# Reshaping a minibinder against a putative cysteine synthase

A glutamine sits among hydrophobic residues on a helix of the target, a putative cysteine synthase from *Sinorhizobium fredii*. Against that helix lies a 116-residue minibinder. Every structure and binding effect here is a computed estimate, presumably reasonable but never measured.

Target sequence: MLHTTVTQLIGQTPVMSIDVPGRNATLVLKIEKNNPGGSMKDRMARSMVIAALQDGRLPPGGTIVESSSGNTGTGLALAALEFGLRFIAVVDHHAAPDKIRMMRALGAEIRYVEGDFREDEVAVVERQRLAAQLGAQLPGALFMNQSDNPANPEGYTGLVDELVAQLPDGIDAFVGCVGTGGSMTGISQRLKRNNPAVRTIAVEPAGSIVFGKPGHPYYQSGTGTPAGDEVGKVLDYGCIDEGVQVTDTQAFETARYIARRKGLLVGGSTGGAIYKALEFIGAGKLTGTVVTTVADGGEKYLGTIFDEEWMAKRRLLDPAIAAQLDGWLFGKARAA

Starting binder: SPEELFRQAYKYLLMGRFEEALKRLEEVVKENPDHPRALYNIALVHFWLGNTEKSIETFERAIEVDPSNVLYWAWLAFLLYRTGRPEEARKVLEEGLQRFPESERLKELLERLKKE

Predicted structure:
């Protein structure tokens, strides 16, 4: 089909399989890095903007506001360009300069929260407060509020419809990352509506508080809920069969492994989801068709995950992870 | 019912399935040709599909059916401007401001047109 706009290129992403024949399983990767903004967040960003325009909360030529310096910000910047809106991205001192440059290249206005925050302080609360304030006070503005916006999870129902068409023999499990809960909720609810027996496993960084574990710092971006922030209200715990944690080392070493073994550059959260999917497959807890998403591409992490010095300085390298992955992918059930 | 058709259209819109949404909205208009909310959404969907002339025509129809909704005036002016018809956009905004002299939305759009 010949498309006329960039947001029409969102979705219809391919799938790629990794067979695990010794474990009676196939790991299927939904390649969401192929969206025009480089991540699955393009789907939810379009959805949130369309919902607000459709129901009149957002006027023509209006302003959208969001607390994000990552994939949501990029997706919203694309949507704002498409629909003729202004976009204000509220960020803090932790924002990566290249992510700011990306949003600016797409026409976003950048607002920094005021104040001196230590690296371990919770600037996210102040970012959300400023975003809500701007949305309420500026004429024609609306805070998208991804953590509490039902159009966020609804933006992922098309992803599931694509998966069902791409995998006609069925889907036995979904292993997904949980940040705001939008994608985990939207995908899991739709999958279970199609097949109530599907297993849904949510993966959060070790140090994330989504499933009630103690908070501590972590390097995985675009996923989890850090200490001091609230779990997204869009998250439906009822559609999640199991919540698990993945360490930064496990996630990042897996991303590096997949790059070298499959030529697919995936982001850190994807590495975490793949690690846990393979761990469950290796333990015999999951069989059949196990789906996860490649939420964003490894190209954004060349200076971090794929930089040996960066990894070593942070003590994130562990060659034992590759051996574990080899064992799960190529190992057999116990010798008779 | 019209509520169920809107709900179906809404779900298709959020998936980016604009043509399926349009079919549902057109069923509402088939039953009630002067349904202003359906006309509004049809106009938006045509804009998002790149059917600019149809979008403009449908917003003009929405104003004809319900001239009291300032949002329709704002949308029509916005679309006219973005498609290279700034004098028509200005006329729509000026006419809208005669009806809605306190509308900050129309005032802001008019000021943006003057700057651009």
């Amino acid at each position: 089909m010949l498309h006329t706009t960039v947001t029409q290129l969102i979705g219809q992403t391919p799938v790629m399989s990794i067979d695990v024949p010794g474990r009676n399983a196939t790991l299927v990767l939904k390649i969401e890095k192929n969206n025009p903004g480089g991540s699955m967040k393009d789907r939810m960003a379009r959805s949130m903007v369309i919902a607000a325009l459709q129901d009149g909360r957002l006027p023509p030529g209006g302003t959208i506001v969001e607390s994000s310096s990552g994939n949501t910000g990029t997706g919203l910047a694309l949507a704002a360009l498409e629909f003729g809106l202004r976009f204000i991205a509220v960020v803090d001192h932790h924002a990566a300069p290249d992510k700011i440059r990306m949003m600016r290249a797409l026409g976003a206005e950048i607002r920094y929260v005021e104040g001196d925050f230590r690296e371990d302080e919770v600037a996210v609360v102040e970012r959300q407060r400023l975003a809500a304030q701007l949305g309420a006070q500026l004429p024609g503005a609306l805070f998208m509020n991804q953590s509490d916006n039902p159009a966020n999870p609804e933006g992922y129902t098309g992803l599931v419809d694509e998966l069902v068409a791409q995998l006609p023999d069925g889907i036995d499990a979904f292993v997904g990352c949980v940040g705001t809960g939008g994608s985990m909720t939207g995908i899991s609810q739709r999958l279970k509506r199609n097949n109530p027996a599907v297993r849904t496993i949510a993966v959060e960084p070790a140090g994330s508080i989504v499933f009630g574990k103690p908070g501590h710092p972590y390097y995985q971006s675009g996923t989890g809920t850090p200490a001091g922030d609230e779990v997204g209200k869009v998250l439906d715990y009822g559609c999640i069969d199991e919540g698990v944690q993945v360490t930064d080392t496990q996630a990042f070493e897996t991303a590096r492994y997949i790059a070298r073994r499959k030529g697919l550059l995936v982001g850190g959260s994807t590495g975490g989801a793949i690690y846990k999917a393979l761990e469950f497959i290796g333990a015999g807890k999951l069989t059949g068709t196990v789906v996860t998403t490649v939420a964003d591409g490894g190209e954004k992490y060349l200076g971090t995950i794929f930089d040996e010095e960066w990894m070593a300085k942070r003590r994130l390298l562990d060659p034992a992870i590759a051996a574990q992955l080899d064992g799960w992918l190529f190992g057999k059930a116990r010798a008779a | 019912s019209p509520e169920e058709l809107f709900r179906q259209a809404y779900k298709y819109l959020l998936m980016g399935r604009f043509e399926e949404a349009l079919k549902r909205l057109e069923e509402v208009v088939k039953e009630n040709p002067d349904h202003p909310r359906a006309l509004y959404n049809i106009a938006l969907v045509h804009f998002w599909l790149g059917n600019t002339e149809k979008s403009i025509e449908t917003f003009e129809r929405a104003i004809e059916v319900d001239p009291s909704n300032v949002l329709y005036w704002a949308w029509l002016a916005f679309l006219l401007y973005r498609t290279g018809r700034p004098e028509e956009a200005r006329k729509v905004l000026e006419e809208g401001l005669q009806r809605f002299p306190e509308s900050e939305r129309l005032k802001e759009l008019l000021e943006r047109l003057k700057k651009e």

Each round mutates the template, the best binder so far.

## Round 1

Binder Leu49 grazes target Gln8, and binder Arg112 hydrogen-bonds to the target's Gly61 backbone. Could L49Q with R112Y give a tighter hold?

No, the predicted hold stays similar, and the template stands. Gln49 gains a backbone hydrogen bond with target Thr4 while Tyr112 loses contact, so gain and loss may cancel.

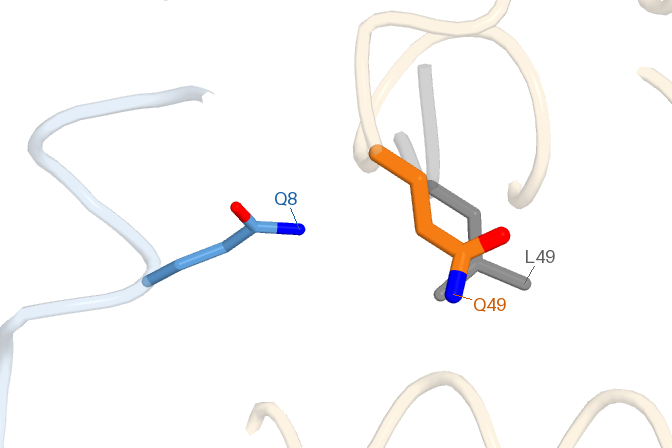
L49Q beside target Gln8, with the old side chain gray, the new one orange and target residues blue. Only one of the repeated predictions is pictured each time, with dashes for its possible hydrogen bonds; the discussion ignores those that don't recur across predictions.

## Round 2

Binder Val28 lies off the interface, while Leu49 brushes target Gln8. What happens to binding with V28A and L49Q?

Predicted binding stays put, so neither is kept. Gln49 makes backbone hydrogen bonds with target Thr4 and Gln8, perhaps offset by lost packing against target Thr157 and Pro139.

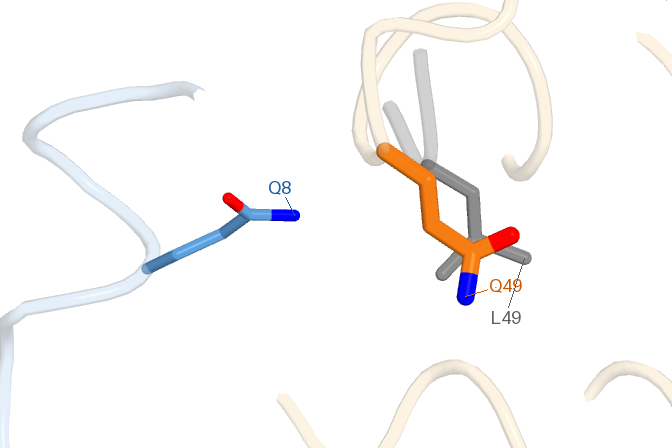
L49Q near target Gln8.

## Round 3

Binder Phe47 has no lasting target contact, and Leu49 skims target Gln8. Which way, if any, does binding move with F47M and L49Q?

Upward: predicted binding improves slightly, making this the template. Met47 remains unengaged and Gln49 only skims Gln8, so the contacts leave the gain unexplained.

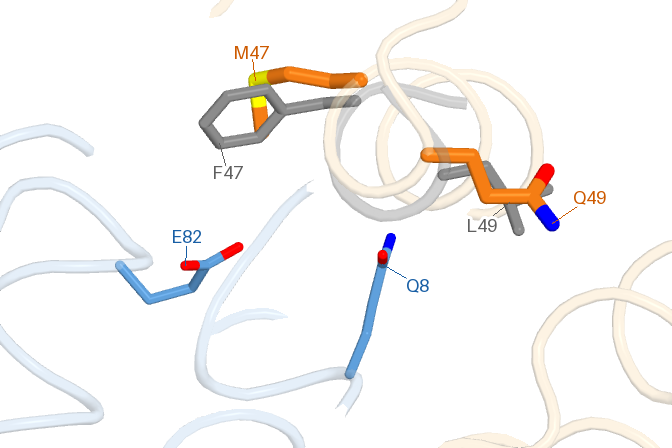
L49Q and F47M with target Gln8 and Glu82.

## Round 4

Binder Met47 makes no regular contact, while Phe78 rests against target Pro60, Gly61 and Gly84. Could M47F with F78Y tighten the hold?

No, the modelled hold is slightly looser, and both are dropped. Tyr78 keeps Pro60 and Gly61 and hydrogen-bonds to the Gly84 backbone. Burying its hydroxyl may cost more than that bond repays, though M47F could also contribute.

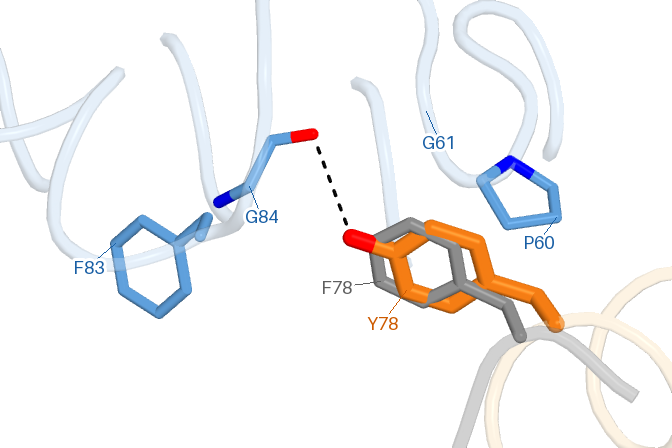
F78Y with target Pro60, Gly61, Phe83 and Gly84.

## Round 5

Neither Arg7 nor Met47 of the binder steadily touches the target. What happens on introducing R7K and M47F?

Predicted binding holds level, and the template stays. Lys7 remains clear of the target, while Phe47 meets target Phe83. Binder Leu14 loses target Ile50, possibly cancelling that gain.

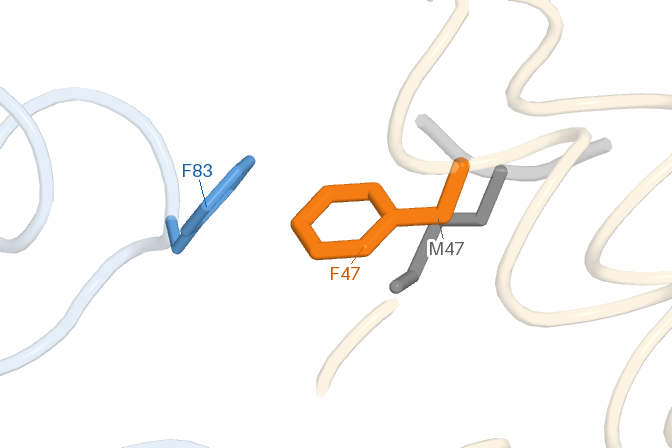
M47F beside target Phe83.

## Round 6

Binder Met47 is unengaged, and Arg112 hydrogen-bonds to the target's Gly61 backbone. In which direction, if any, do M47F and R112Q move binding?

No change is predicted, and neither is kept. Phe47 grazes target Phe83 and Gln112 loses contact, suggesting that the bond to Gly61 is dispensable.

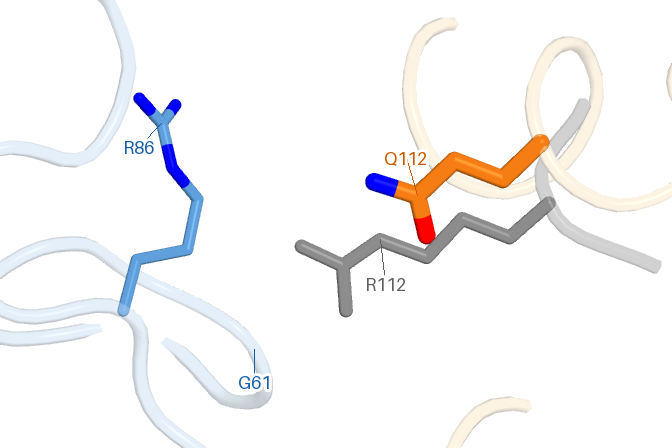
R112Q with target Gly61 and Arg86.

## Round 7

Binder Phe6 brushes target Gln54, while Met47 lacks a steady partner. Could F6W with M47F give a tighter hold?

No, the predicted hold is looser, so the template stands. Trp6 still only brushes Gln54, and Phe47 leans on target Phe83. Since other M47F variants lose little or nothing, the bulkier tryptophan is the likelier cause, although the contacts do not show why.

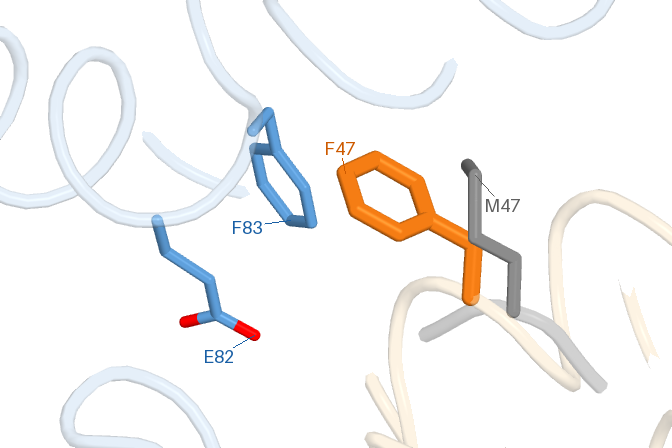
M47F with target Glu82 and Phe83.

## Round 8

Binder His46 and Met47 both lack lasting target contacts. What do H46Y and M47Y do to binding?

Computed binding stays put, and both are set aside. Tyr46 stays unengaged and Tyr47 just reaches target Phe83, probably too peripheral to matter. New links elsewhere, including a salt bridge from binder Lys11 to target Glu154, bring no evident benefit.

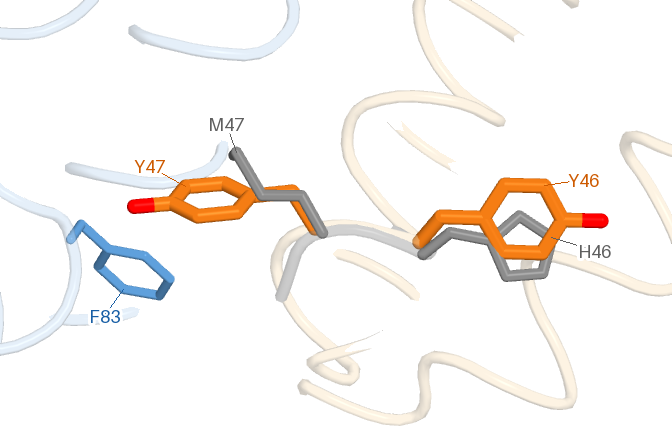
M47Y and H46Y with target Phe83.

## Round 9

Binder Leu13 skims target Ile50 and Gln54, binder Ala74 rests on target Pro60, and binder His46 and Thr52 make no regular contact. Which way, if any, does binding move with L13M, H46Y, T52D and A74L?

Upward: predicted binding improves, and all four enter the template. Met13 settles against Gln54, Leu74 stays on Pro60, and Tyr46 and Asp52 remain unengaged. Binder Tyr40 and Arg105 gain hydrogen bonds to the target backbone at Gln54 and Arg57, respectively. Flexible methionine and larger leucine may fit the surface better, but no mutation can be credited alone.

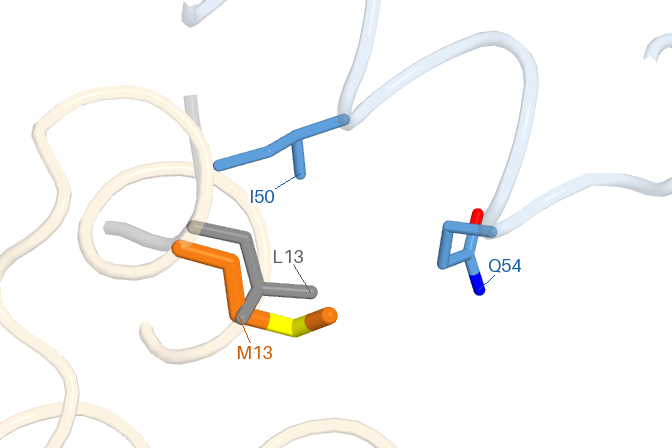
L13M with target Ile50 and Gln54.

## Round 10

Binder Trp48 nestles against target Ile50, Leu53 and Phe83. Could W48E tighten the hold?

No, the predicted hold is far looser, and Trp48 stays. Glu48 retains only Phe83 and lies near the target's negatively charged Glu82. The binder shifts, and its Met15 loses a backbone hydrogen bond to target Arg46. Lost hydrophobic packing and charge repulsion are the likely causes.

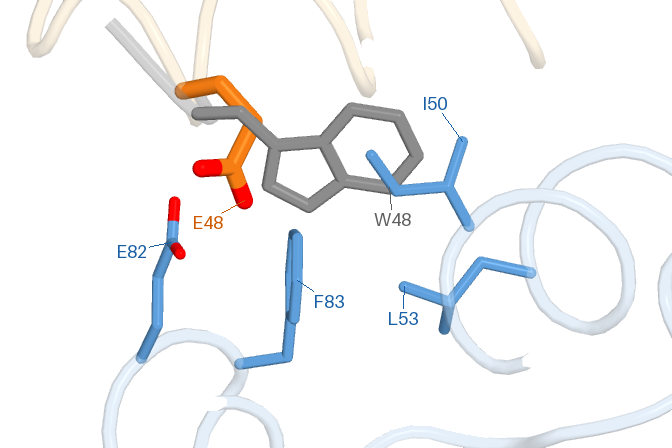
W48E with target Ile50, Leu53, Glu82 and Phe83.

## Round 11

Binder Met15 lies against target Thr157 and Gly158, its backbone bonded to target Arg46. Binder Phe78 covers target Pro60 and Gly61. What happens with M15R and F78W?

Predicted binding stays put, as does the template. Trp78 covers the same residues. Arg15 keeps the backbone bond, hydrogen-bonds to Thr157 and forms a salt bridge with target Asp161, but repulsion from target Arg190 may offset these gains.

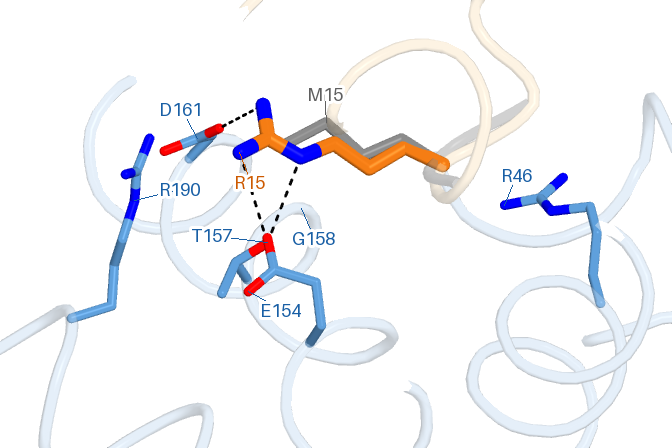
M15R with target Arg46, Thr157, Gly158, Asp161 and Arg190.

## Round 12

Binder Trp48 contacts target Ile50, Leu53 and Phe83, while binder Gln49 grazes target Thr4 and Gln8. For W48F with Q49E, what is the direction of any change?

Upward: modelled binding improves, giving a new template. Phe48 keeps the same partners, and Glu49 makes a backbone hydrogen bond with Thr4. Binder Met47 now meets target Phe83, and binder Arg82 bonds to the target's Glu82 backbone. The smaller ring may let neighbours approach, though the two mutations' effects cannot be separated.

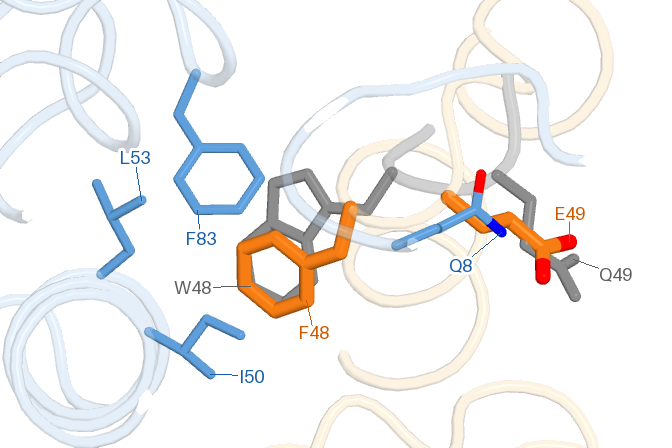
W48F and Q49E with target Gln8, Ile50, Leu53 and Phe83.

## Round 13

Binder Leu14 sits among target Ser47, Ile50, Ala51 and Glu154, and binder Phe48 against target Ile50, Leu53 and Phe83. Could L14S with F48V give a tighter hold?

No, the computed hold is far looser, and both are discarded. Ser14 touches Ser47 and makes a backbone hydrogen bond with target Arg46, while Val48 reaches only Phe83. Both shorter side chains probably leave hydrophobic surface uncovered, though their shares of the loss are unknown.

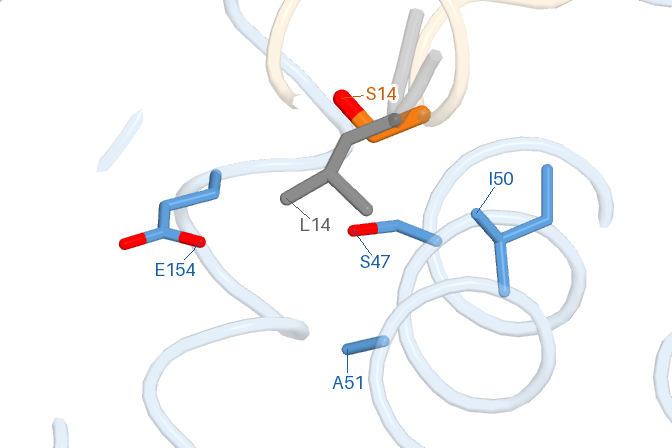
L14S with target Ser47, Ile50, Ala51 and Glu154.

## Round 14

Binder Phe18 touches target Ile50, binder Met47 meets target Phe83, and binder Phe78 spans target Pro60, Gly61 and Gly84. What happens with F18T, M47F and F78H?

Predicted binding stays about level, leaving the template unchanged. Thr18 loses contact, Phe47 keeps Phe83, and His78 retains only Pro60. The surrendered contacts seem secondary, unless the mutations compensate for one another.

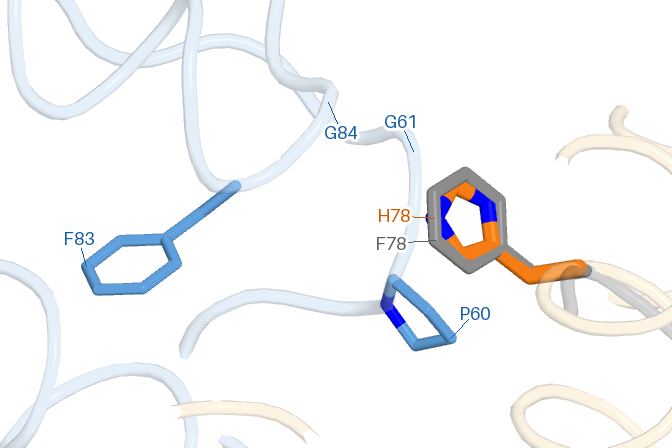
F78H with target Pro60, Gly61, Phe83 and Gly84.

## What the predictions favor

The best design comes from round 12 and is predicted to bind far better than the start, with a confidently modelled interface. It carries L13M, H46Y, F47M, W48F, L49E, T52D and A74L.

Final binder: SPEELFRQAYKYMLMGRFEEALKRLEEVVKENPDHPRALYNIALVYMFEGNDEKSIETFERAIEVDPSNVLYWLWLAFLLYRTGRPEEARKVLEEGLQRFPESERLKELLERLKKE

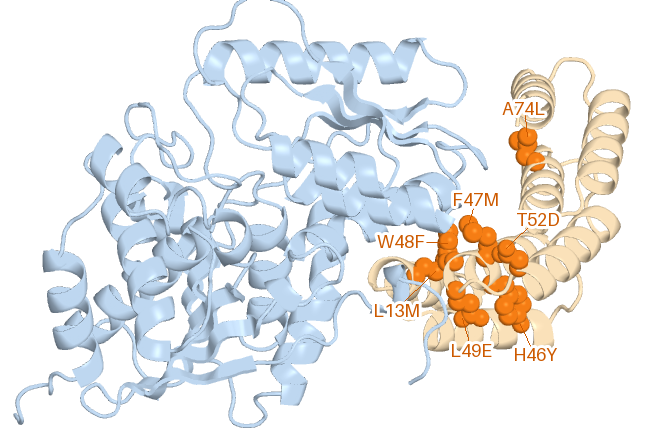
The final complex, with the target pale blue, the binder pale orange and side chains that differ from the start as orange spheres.

The predictions favor hydrophobic cover for target Ile50, Ala51, Leu53 and Phe83: an aromatic ring at binder position 48, phenylalanine in the best design, and probably leucine at 14. Binder Tyr10, Met13, Tyr40 and Asn41 surround target Gln54 with packing and hydrogen bonds, while binder Leu74, Trp75 and Phe78 cover target Pro60, although none of these is tested alone.

Binder positions 15, 18, 47 and 112 appear more tolerant, and extra polar contacts do not reliably improve predicted binding. The changes to avoid are a negative charge at 48, small side chains at 14 and 48 together, and probably tryptophan at 6.